# Interface edits in a minibinder against a bacterial GntR-family transcriptional regulator

The target was a bacterial transcriptional regulator of the GntR family.

Target sequence: MQEDEQSDVDKVCDAIYQAILERRLEPNTRLVETKLASALGTSRPVVRQALLLMAQRKLVEIKPNKGAEVAEPTEKQAREVFQSRKLIEKEVVALACQNIKETDLLKLRNHLKLESEARLTHDRHALIRATGEFHIMLAEIAGNQLYLDFLRQLIALSSLTLEKYQSEQVHHCDESHHSQLVDLIANKQQSEAQTLMLEHLNDIEAELVFERPVKETDLEAVFQAIRKPL

Starting binder sequence: DLAREFAVMQRALRVNPDFADYARRVARNPGDADISEDDLRDLRRLLAGGPPAPGEFDAMVRLYDIYLARNPDARRELMRNQRL

In silico complex, binder last:
């Protein structure tokens, strides 16, 4: 009984995590318990427990008397996410170079194929998921469970950050970084792989715009023009 | 598996008619496109409608990269939504 409910709680957490990762849930989206329970084929108490766990992971925000919402990263939190990713993923890459086996390399190569498939078919959600899961697969190869747990959280927070702050104008991009990382790791070129991972993360972070282009009406200019009718 | 790859390639050509047109033009006359002879052969076989064969998916992926390099608006649109 209680083991079955905990398994159901974990499934709800995983479903919410995946929806956030793929950008199917935007920041500030209301997570109404009854609607989630119906959509996921489970009970309200299971959903409530899952939402509490996701709030501890900073992916959900529970407001008293208002319920749960998908988290909305601030500018400060967005910068902290990428600062943390750079620290952790530099070490993840180093450990991946040390620990990678031929079976791991085959899995990475197959994953790059899934990225190509999503890109070719314009499957936005599959592409976002696949690019995020690449980093998680490197952390699995690295073999440090705490890094893996932290990175899962950071990748979901990155997805929310990009949904909120990603620039509409992307002037350049090297979409081959994942393929190049796999080659460098396979050849045990640790320093080069670490440098490329940092460059990759810097390029993503550079796409964030915290000052929005002004689309707000300049009331001063509007009423200055009106007060001097000609 | 070849059946999955074939389904993906057919979907890619259907959802992106500009890429499909580019692929057909390159298959007829590659011009200065940076495509290998092996990839051109695999592309021509794919577009002729024969049974699925190994190498065709990789040839399409490489051609798509060439297409994006020559179509900055398409590249910009794609890159806006893909990175974590």
């Amino acid at each position: 009984m209680q083991e079955d409910e905990q398994s159901d709680v974990d499934k709800v957490c995983d479903a919410i995590y995946q929806a956030i990762l793929e950008r199917r849930l935007e920041p500030n989206t209301r997570l109404v318990e009854t609607k989630l329970a119906s959509a996921l084929g489970t009970s309200r108490p299971v959903v409530r427990q899952a939402l509490l766990l996701m709030a501890q992971r900073k992916l959900v925000e529970i407001k008293p008397n208002k319920g749960a919402e998908v988290a909305e990263p601030t500018e400060k939190q967005a910068r902290e996410v990428f600062q943390s990713r750079k620290l952790i993923e530099k070490e993840v890459v180093a450990l991946a170079c040390q620990n990678i086996k031929e079976t791991d390399l085959l899995k990475l190569r197959n994953h790059l194929k899934l990225e190509s498939e999503a890109r070719l078919t314009h499957d936005r959600h599959a592409l976002i998921r696949a690019t995020g899961e690449f980093h998680i697969m490197l952390a699995e190869i690295a073999g440090n469970q705490l890094y893996l747990d932290f990175l899962r959280q950071l990748i979901a927070l990155s997805s929310l950050t990009l949904e909120k702050y990603q620039s509409e104008q992307v002037h350049h991009c090297d979409e081959s970084h994942h393929s190049q990382l796999v080659d460098l790791i396979a050849n045990k070129q640790q320093s080069e792989a670490q440098t490329l991972m940092l460059e990759h993360l810097n390029d993503i972070e550079a796409e964030l715009v915290f000052e929005r282009p002004v689309k707000e009406t300049d009331l001063e200019a509007v009423f200055q023009a009106i007060r001097k009718p000609l | 598996d070849l059946a999955r790859e074939f389904a993906v390639m057919q979907r890619a050509l259907r959802v992106n008619p500009d890429f499909a047109d580019y692929a057909r033009r390159v298959a007829r006359n590659p011009g200065d496109a940076d495509i290998s002879e092996d990839d051109l052969r695999d592309l021509r076989r794919l577009l002729a409608g024969g049974p699925p064969a190994p190498g065709e998916f990789d040839a399409m992926v490489r051609l798509y990269d060439i297409y994006l390099a020559r179509n900055p608006d398409a590249r910009r649109e794609l890159m806006r939504n893909q990175r974590l």

All structures and binding effects described here were predicted by computation, and none was measured.

## The binder's fifth helix and the target's Arg124 and Ile128

Round 1 introduced Asn81→Phe in the binder's fifth helix, an edit computed to be favorable. Asparagine had hydrogen-bonded to the target's Arg124 and rested against it. Phenylalanine gave up the bond, stayed against Arg124 and also reached Ile128, suggesting that this site rewarded nonpolar surface. The variant became the reference, the design against which further edits were judged.

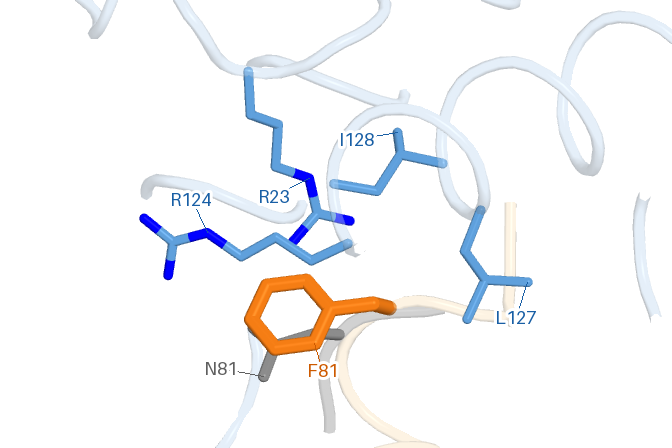
Asn81→Phe beside the target's Arg124, Leu127 and Ile128, with the old side chain in gray, the new one in orange and target residues in blue. Each close-up shows one of several predicted models, with close polar atoms joined by dashes; only those that persist from model to model count as bonds in the text.

## The helical face from Lys113 to Leu120 and the binder's tail

In round 2, Glu5→Lys/Asp65→Gln ranked far lower. Glu5, in the binder's first helix, had formed a salt bridge with the target's Lys113, and Asp65, in the fourth, with Arg119. The variant could not be placed reliably on the target. Removing both acids from a basic surface was a plausible cause, though their contributions could not be separated.

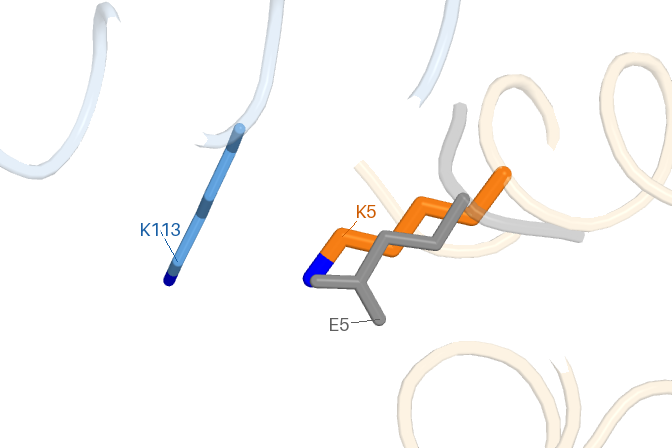
Glu5→Lys and the target's Lys113.

Phe57→Tyr/Leu78→Met, in round 3, was computed to be unfavorable. From the fourth helix, Phe57 had covered the target's Lys113, Ser116, Glu117 and Leu120, whereas tyrosine retained only Glu117. Met78 lay more fully against Arg119 than leucine had. The added hydroxyl at position 57 may have fitted poorly among the nonpolar parts of these side chains.

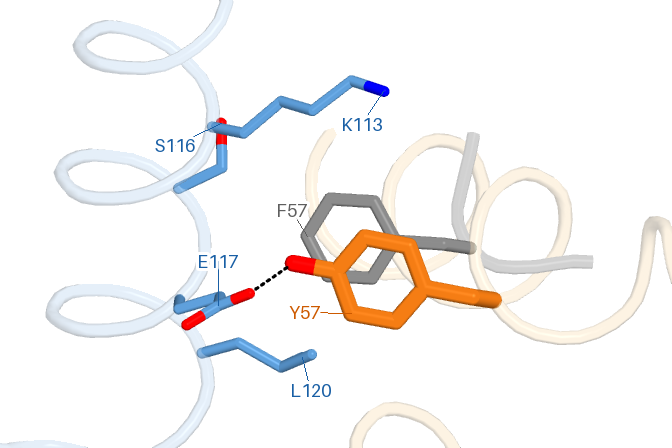
Phe57→Tyr with the target's Lys113, Ser116, Glu117 and Leu120.

Round 4 combined Ala12→Leu/Arg83→Glu and was expected to give a much weaker binder. Ala12 had sat against the target's Leu120, while Arg83, in the binder's tail, had paired with Asp203 and Glu207. No dependable binding arrangement emerged. Crowding at position 12, repulsion at position 83 or both could have been responsible.

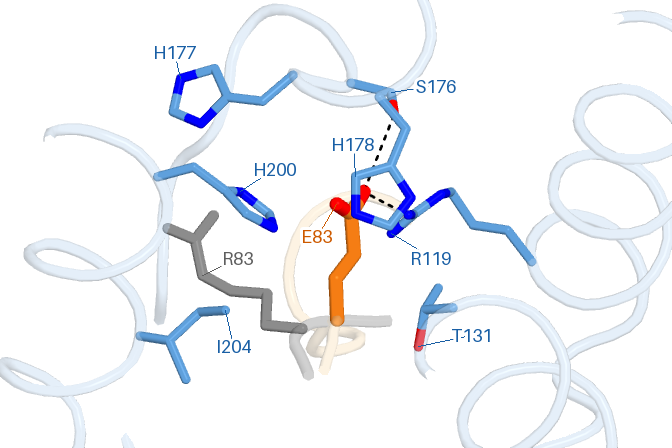
Arg83→Glu with target residues including His177, His178, His200 and Ile204.

## The target's loops around His122 and His172

The round 5 variant, Arg75→Tyr/Arg76→Leu, ranked lower. Both arginines, in the fifth helix, had only grazed the target. Both replacements met its Val170, and Tyr75 also lay against Cys173 and hydrogen-bonded to that residue's backbone. These added contacts did not explain the decline.

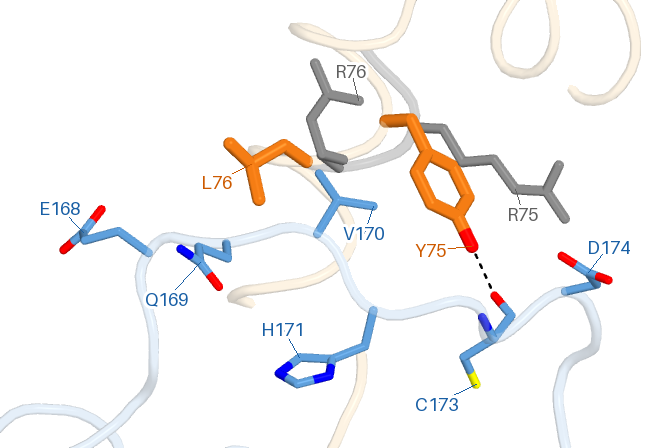
Arg75→Tyr/Arg76→Leu along the target's loop from Glu168 to Asp174.

Tyr64→Arg, alone in round 6, was computed to be strongly unfavorable. Like tyrosine, arginine touched the target's Leu120 and hydrogen-bonded to His122. However, the salt bridges from the binder's Asp65 to Arg119 and from its Arg83 to Asp203 disappeared. A positive charge so near the target's Arg119 may have unsettled the interface.

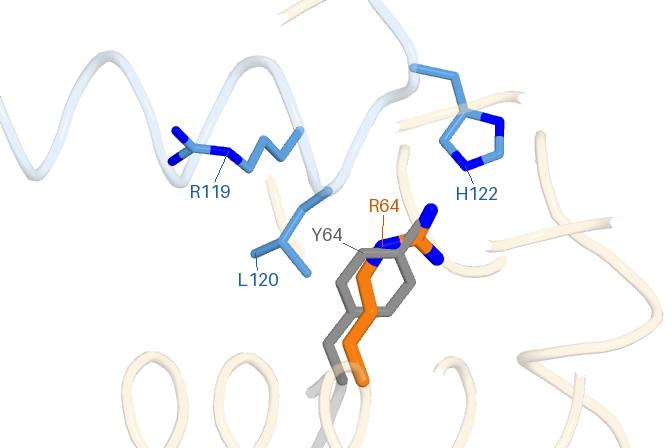
Tyr64→Arg with the target's Arg119, Leu120 and His122.

With Tyr64→His/Met79→Glu, round 7 ranked higher. His64 preserved the contact with the target's Leu120 and the hydrogen bond to His122, and added contact with Arg119. Glu79 exchanged methionine's contact with Val170 for a hydrogen bond and close contact with His172. A compact polar ring and a hydrogen-bond acceptor plausibly suited these sites, but neither edit was tested alone. Both passed into the new reference.

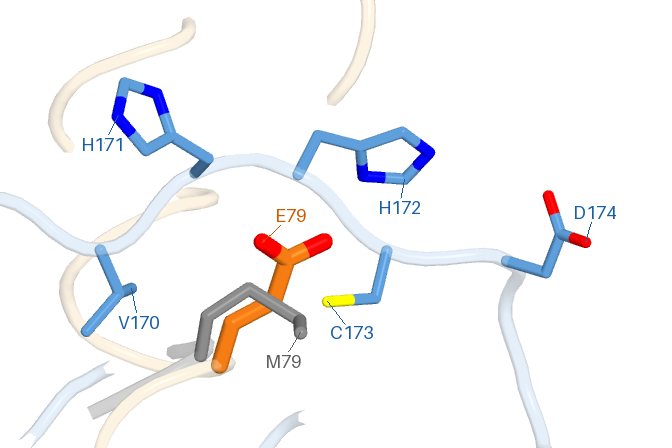
Met79→Glu beside the target's loop from Val170 to Asp174.

In round 8, Arg11→Glu/Arg80→Asp ranked much lower. The binder's position 11 stayed against the target's Thr121. Arg80, despite its nearness to the target's Arg23, had lain along Gln166, Glu168 and Val170, with hydrogen bonds involving its own backbone and that of Ser167. Aspartate made no lasting contact, perhaps being too short and repelled by Glu168.

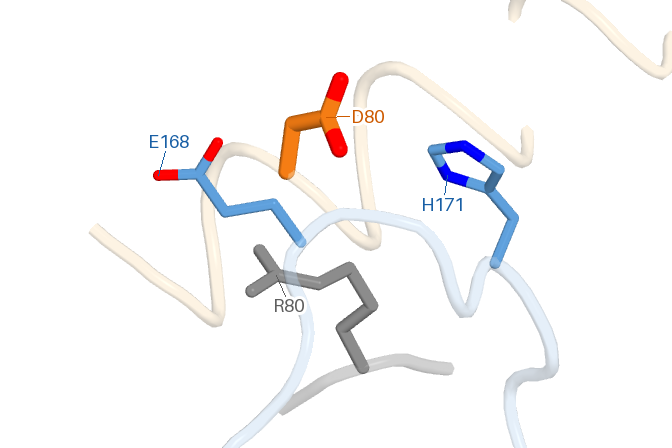
Arg80→Asp with the target's Glu168 and His171, the old binder laid onto the new pose.

Round 9 tested Arg75→His/Arg80→Asn, which was also computed to be strongly unfavorable. Arg75 had by then settled against the target's His172, but histidine found no stable partner. Asn80 only brushed Ser167. Both shorter side chains seemed unable to span the distance to this loop.

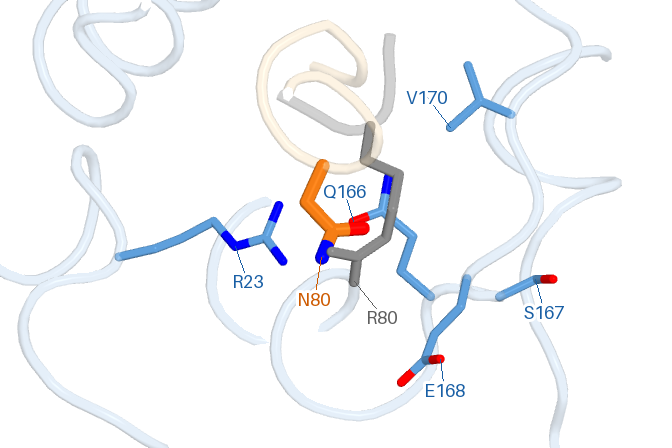
Arg80→Asn with the target's Arg23, Gln166, Ser167, Glu168 and Val170.

A far weaker binder was expected from Phe57→Asn/Glu79→Leu in round 10. Asn57 scarcely reached the target's Lys113 and Glu117, which phenylalanine had covered along with Ser116. Leu79 could not keep the hydrogen bond to His172 and lay against the acidic Asp174 instead. Either mismatch could have contributed.

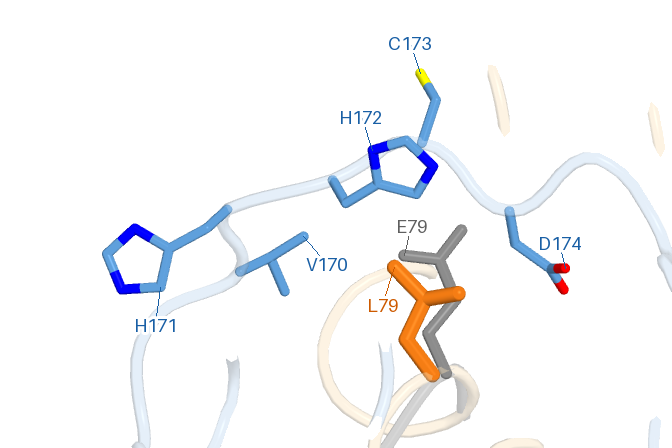
Glu79→Leu with the target's Val170, His172 and Asp174.

## The binder's first and fifth helices

Arg4→His/Ala74→Val, the pair in round 11, was computed to be favorable. In the first helix, His4 replaced a salt bridge to the target's Glu117 with a hydrogen bond and close packing. In the fifth, Val74 lightly touched His122, where alanine had made no consistent contact. The binder's Leu84 also gained a backbone hydrogen bond to His135. A closer fit may have offset the lost charge pair, although neither edit could be credited individually. This variant became the reference.

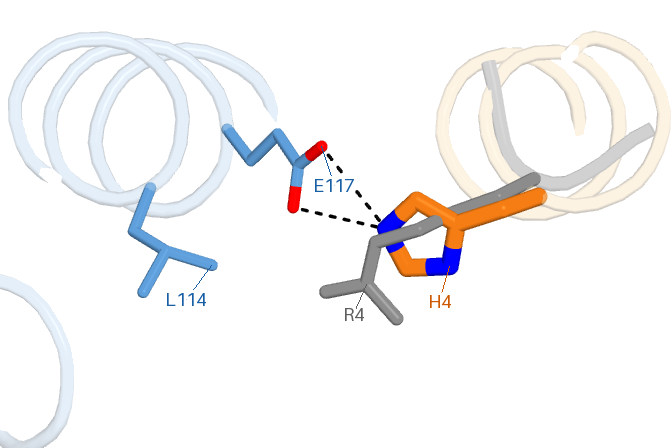
Arg4→His with the target's Leu114 and Glu117.

Round 12, Glu79→Met/Gln82→Ile, ranked lower. The restored methionine left the target's His172 for Glu175. Ile82 remained against Leu127 and gained a backbone hydrogen bond to Thr131, but lost glutamine's bond to Arg119. The binder's Asp65 lost its salt bridge to Arg119 as well, suggesting that these polar links were hard to replace.

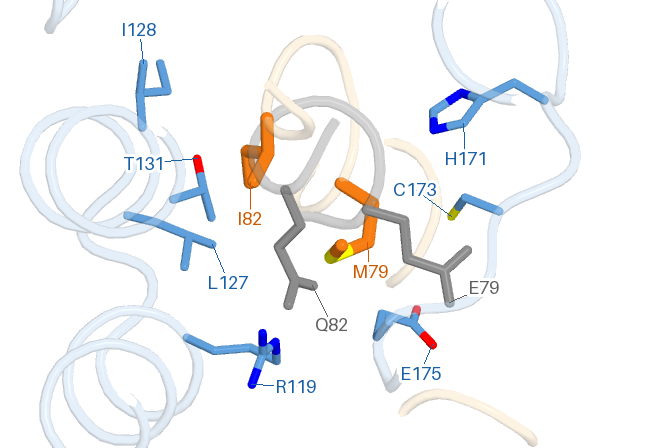
Glu79→Met/Gln82→Ile with target residues including Arg119, Leu127, Thr131 and Glu175.

The single edit of round 13, Arg75→Phe, was computed to be unfavorable. Arginine had rested on the target's His172, whereas the ring only skimmed Arg119, His172 and Cys173. The binder's Glu79 also abandoned His172 for a salt bridge with Arg119. Arg75 may therefore have helped to position the fifth helix against the loop.

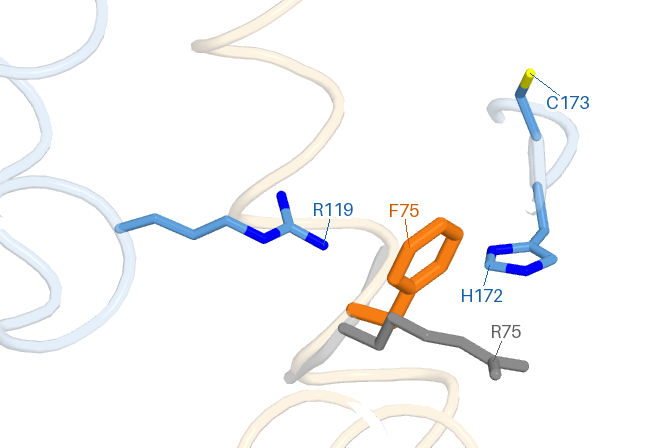
Arg75→Phe with the target's Arg119, His172 and Cys173.

## Charged side chains along the interface

In round 14, Glu5→Met/Arg83→Leu was expected to weaken binding. Met5 lost the salt bridge to the target's Lys113 and made only glancing contact. Leu83 still lay against Ile204 and Glu207, but lacked arginine's salt bridge to Glu207, its hydrogen bond to the His171 backbone and its contact with Val170. Nonpolar contact apparently did not compensate for the lost charge pairs.

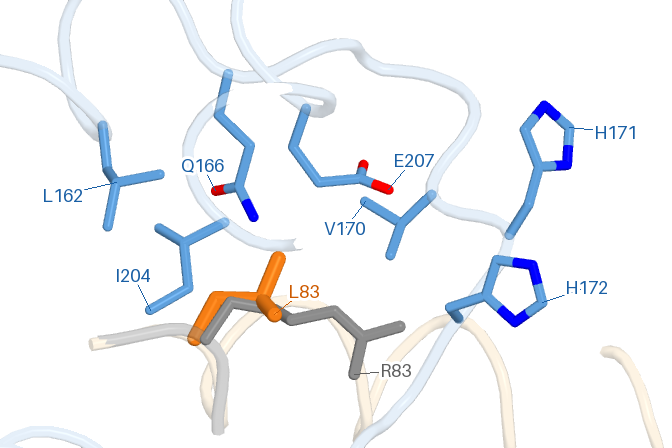
Arg83→Leu with target residues including Val170, His171, Ile204 and Glu207.

Glu79→Lys/Arg80→Leu ranked lower in round 15. Lys79 hydrogen-bonded to the backbone of the target's His172 and touched Val170 and Asp174. Leu80 kept only its packing and backbone bond with Gln166, losing Ser167, Glu168 and Val170. The binder's Arg75 and Arg83 also lost loop contacts, consistent with a looser hold on the whole segment.

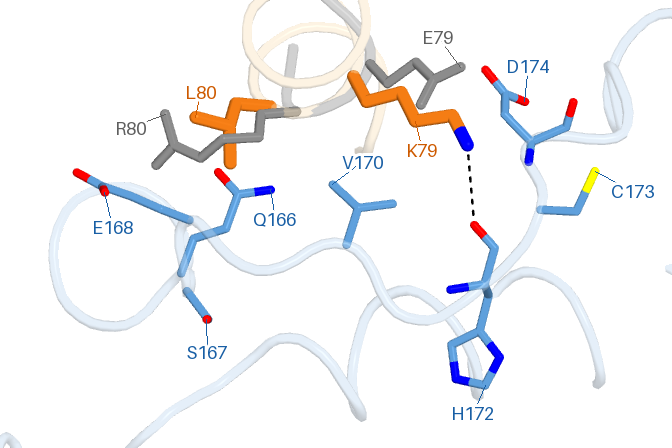
Glu79→Lys/Arg80→Leu along the target's loop from Gln166 to Asp174.

## The contacts at His122, Lys113 and Gln166

Round 16 brought His64→Ile/Arg75→Asn, computed to be strongly unfavorable. The variant had no trustworthy position on the target, so its contacts could not be read. Isoleucine could not have reproduced histidine's side-chain hydrogen bond to the target's His122, and asparagine was probably too short to reach His172.

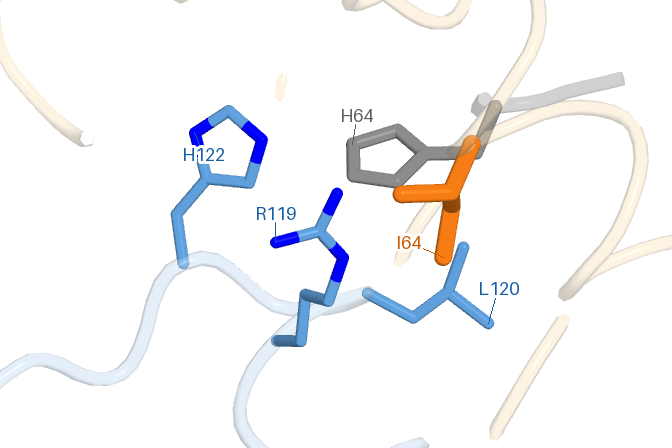
His64→Ile with the target's Arg119, Leu120 and His122, the variant laid onto the earlier design's pose.

For Glu5→Ile/Arg80→Asn, in round 17, a much weaker binder was expected. Ile5 touched the target's Lys113 but could not form a salt bridge. Asn80 lay against Gln166 and made backbone hydrogen bonds to it and to Arg23, but lost Ser167, Glu168 and Val170. Every replacement of Arg80 had ranked lower, though always alongside another edit.

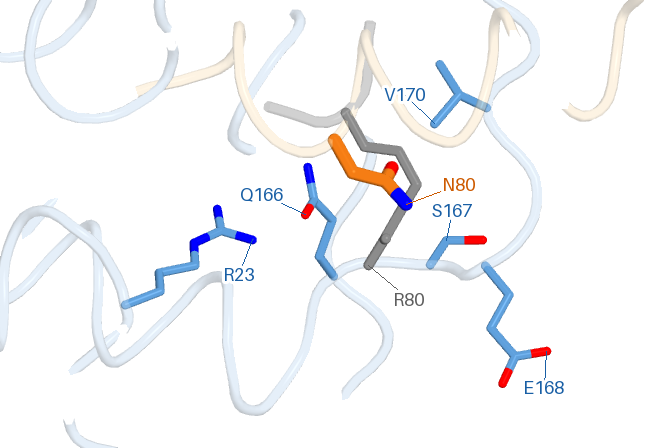
Arg80→Asn with the target's Arg23, Gln166, Ser167, Glu168 and Val170.

## The final design and the target's preferences

The best design was the reference from round 11, which carried Arg4→His/Tyr64→His/Ala74→Val/Met79→Glu/Asn81→Phe. It ranked far higher than the starting binder, and its interface was predicted with confidence.

Final binder sequence: DLAHEFAVMQRALRVNPDFADYARRVARNPGDADISEDDLRDLRRLLAGGPPAPGEFDAMVRLHDIYLARNPDVRRELERFQRL

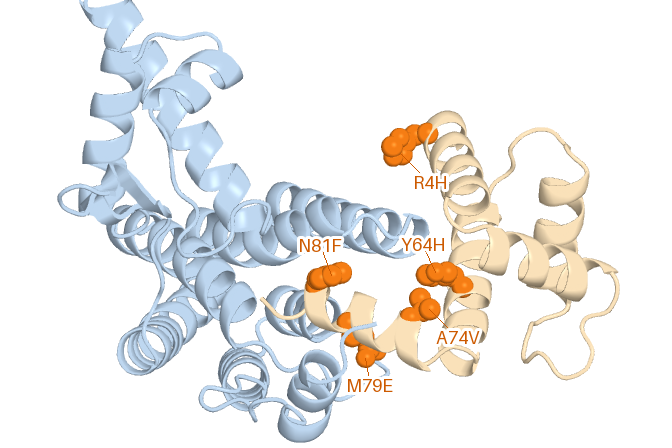
The whole final complex, with the target in pale blue, the binder in pale orange and the side chains that differ from the start as orange spheres.

The predictions favored nonpolar packing at two sites: the binder's Phe81 against the target's Arg124, Leu127 and Ile128, and its Phe57 across Lys113, Ser116 and Glu117. The binder's Leu84, never varied, added contacts with Ile155 and Leu162. At the edges, the favored designs kept acids at binder positions 5 and 65 opposite the target's Lys113 and Arg119, and arginine at 83 opposite Glu207. They placed hydrogen-bonding side chains at 4, 64, 79 and 82, facing Glu117, His122, His172 and Arg119 respectively, and long arginines at 75 and 80 along the loop from Gln166 to His172.

The predictions argued against arginine at binder position 64 and phenylalanine at 75, each tested alone. Less certainly, because the edits came in pairs, they disfavored polar groups at 57, shorter side chains at 80, and removing or reversing the charges at 5, 65, 79 and 83.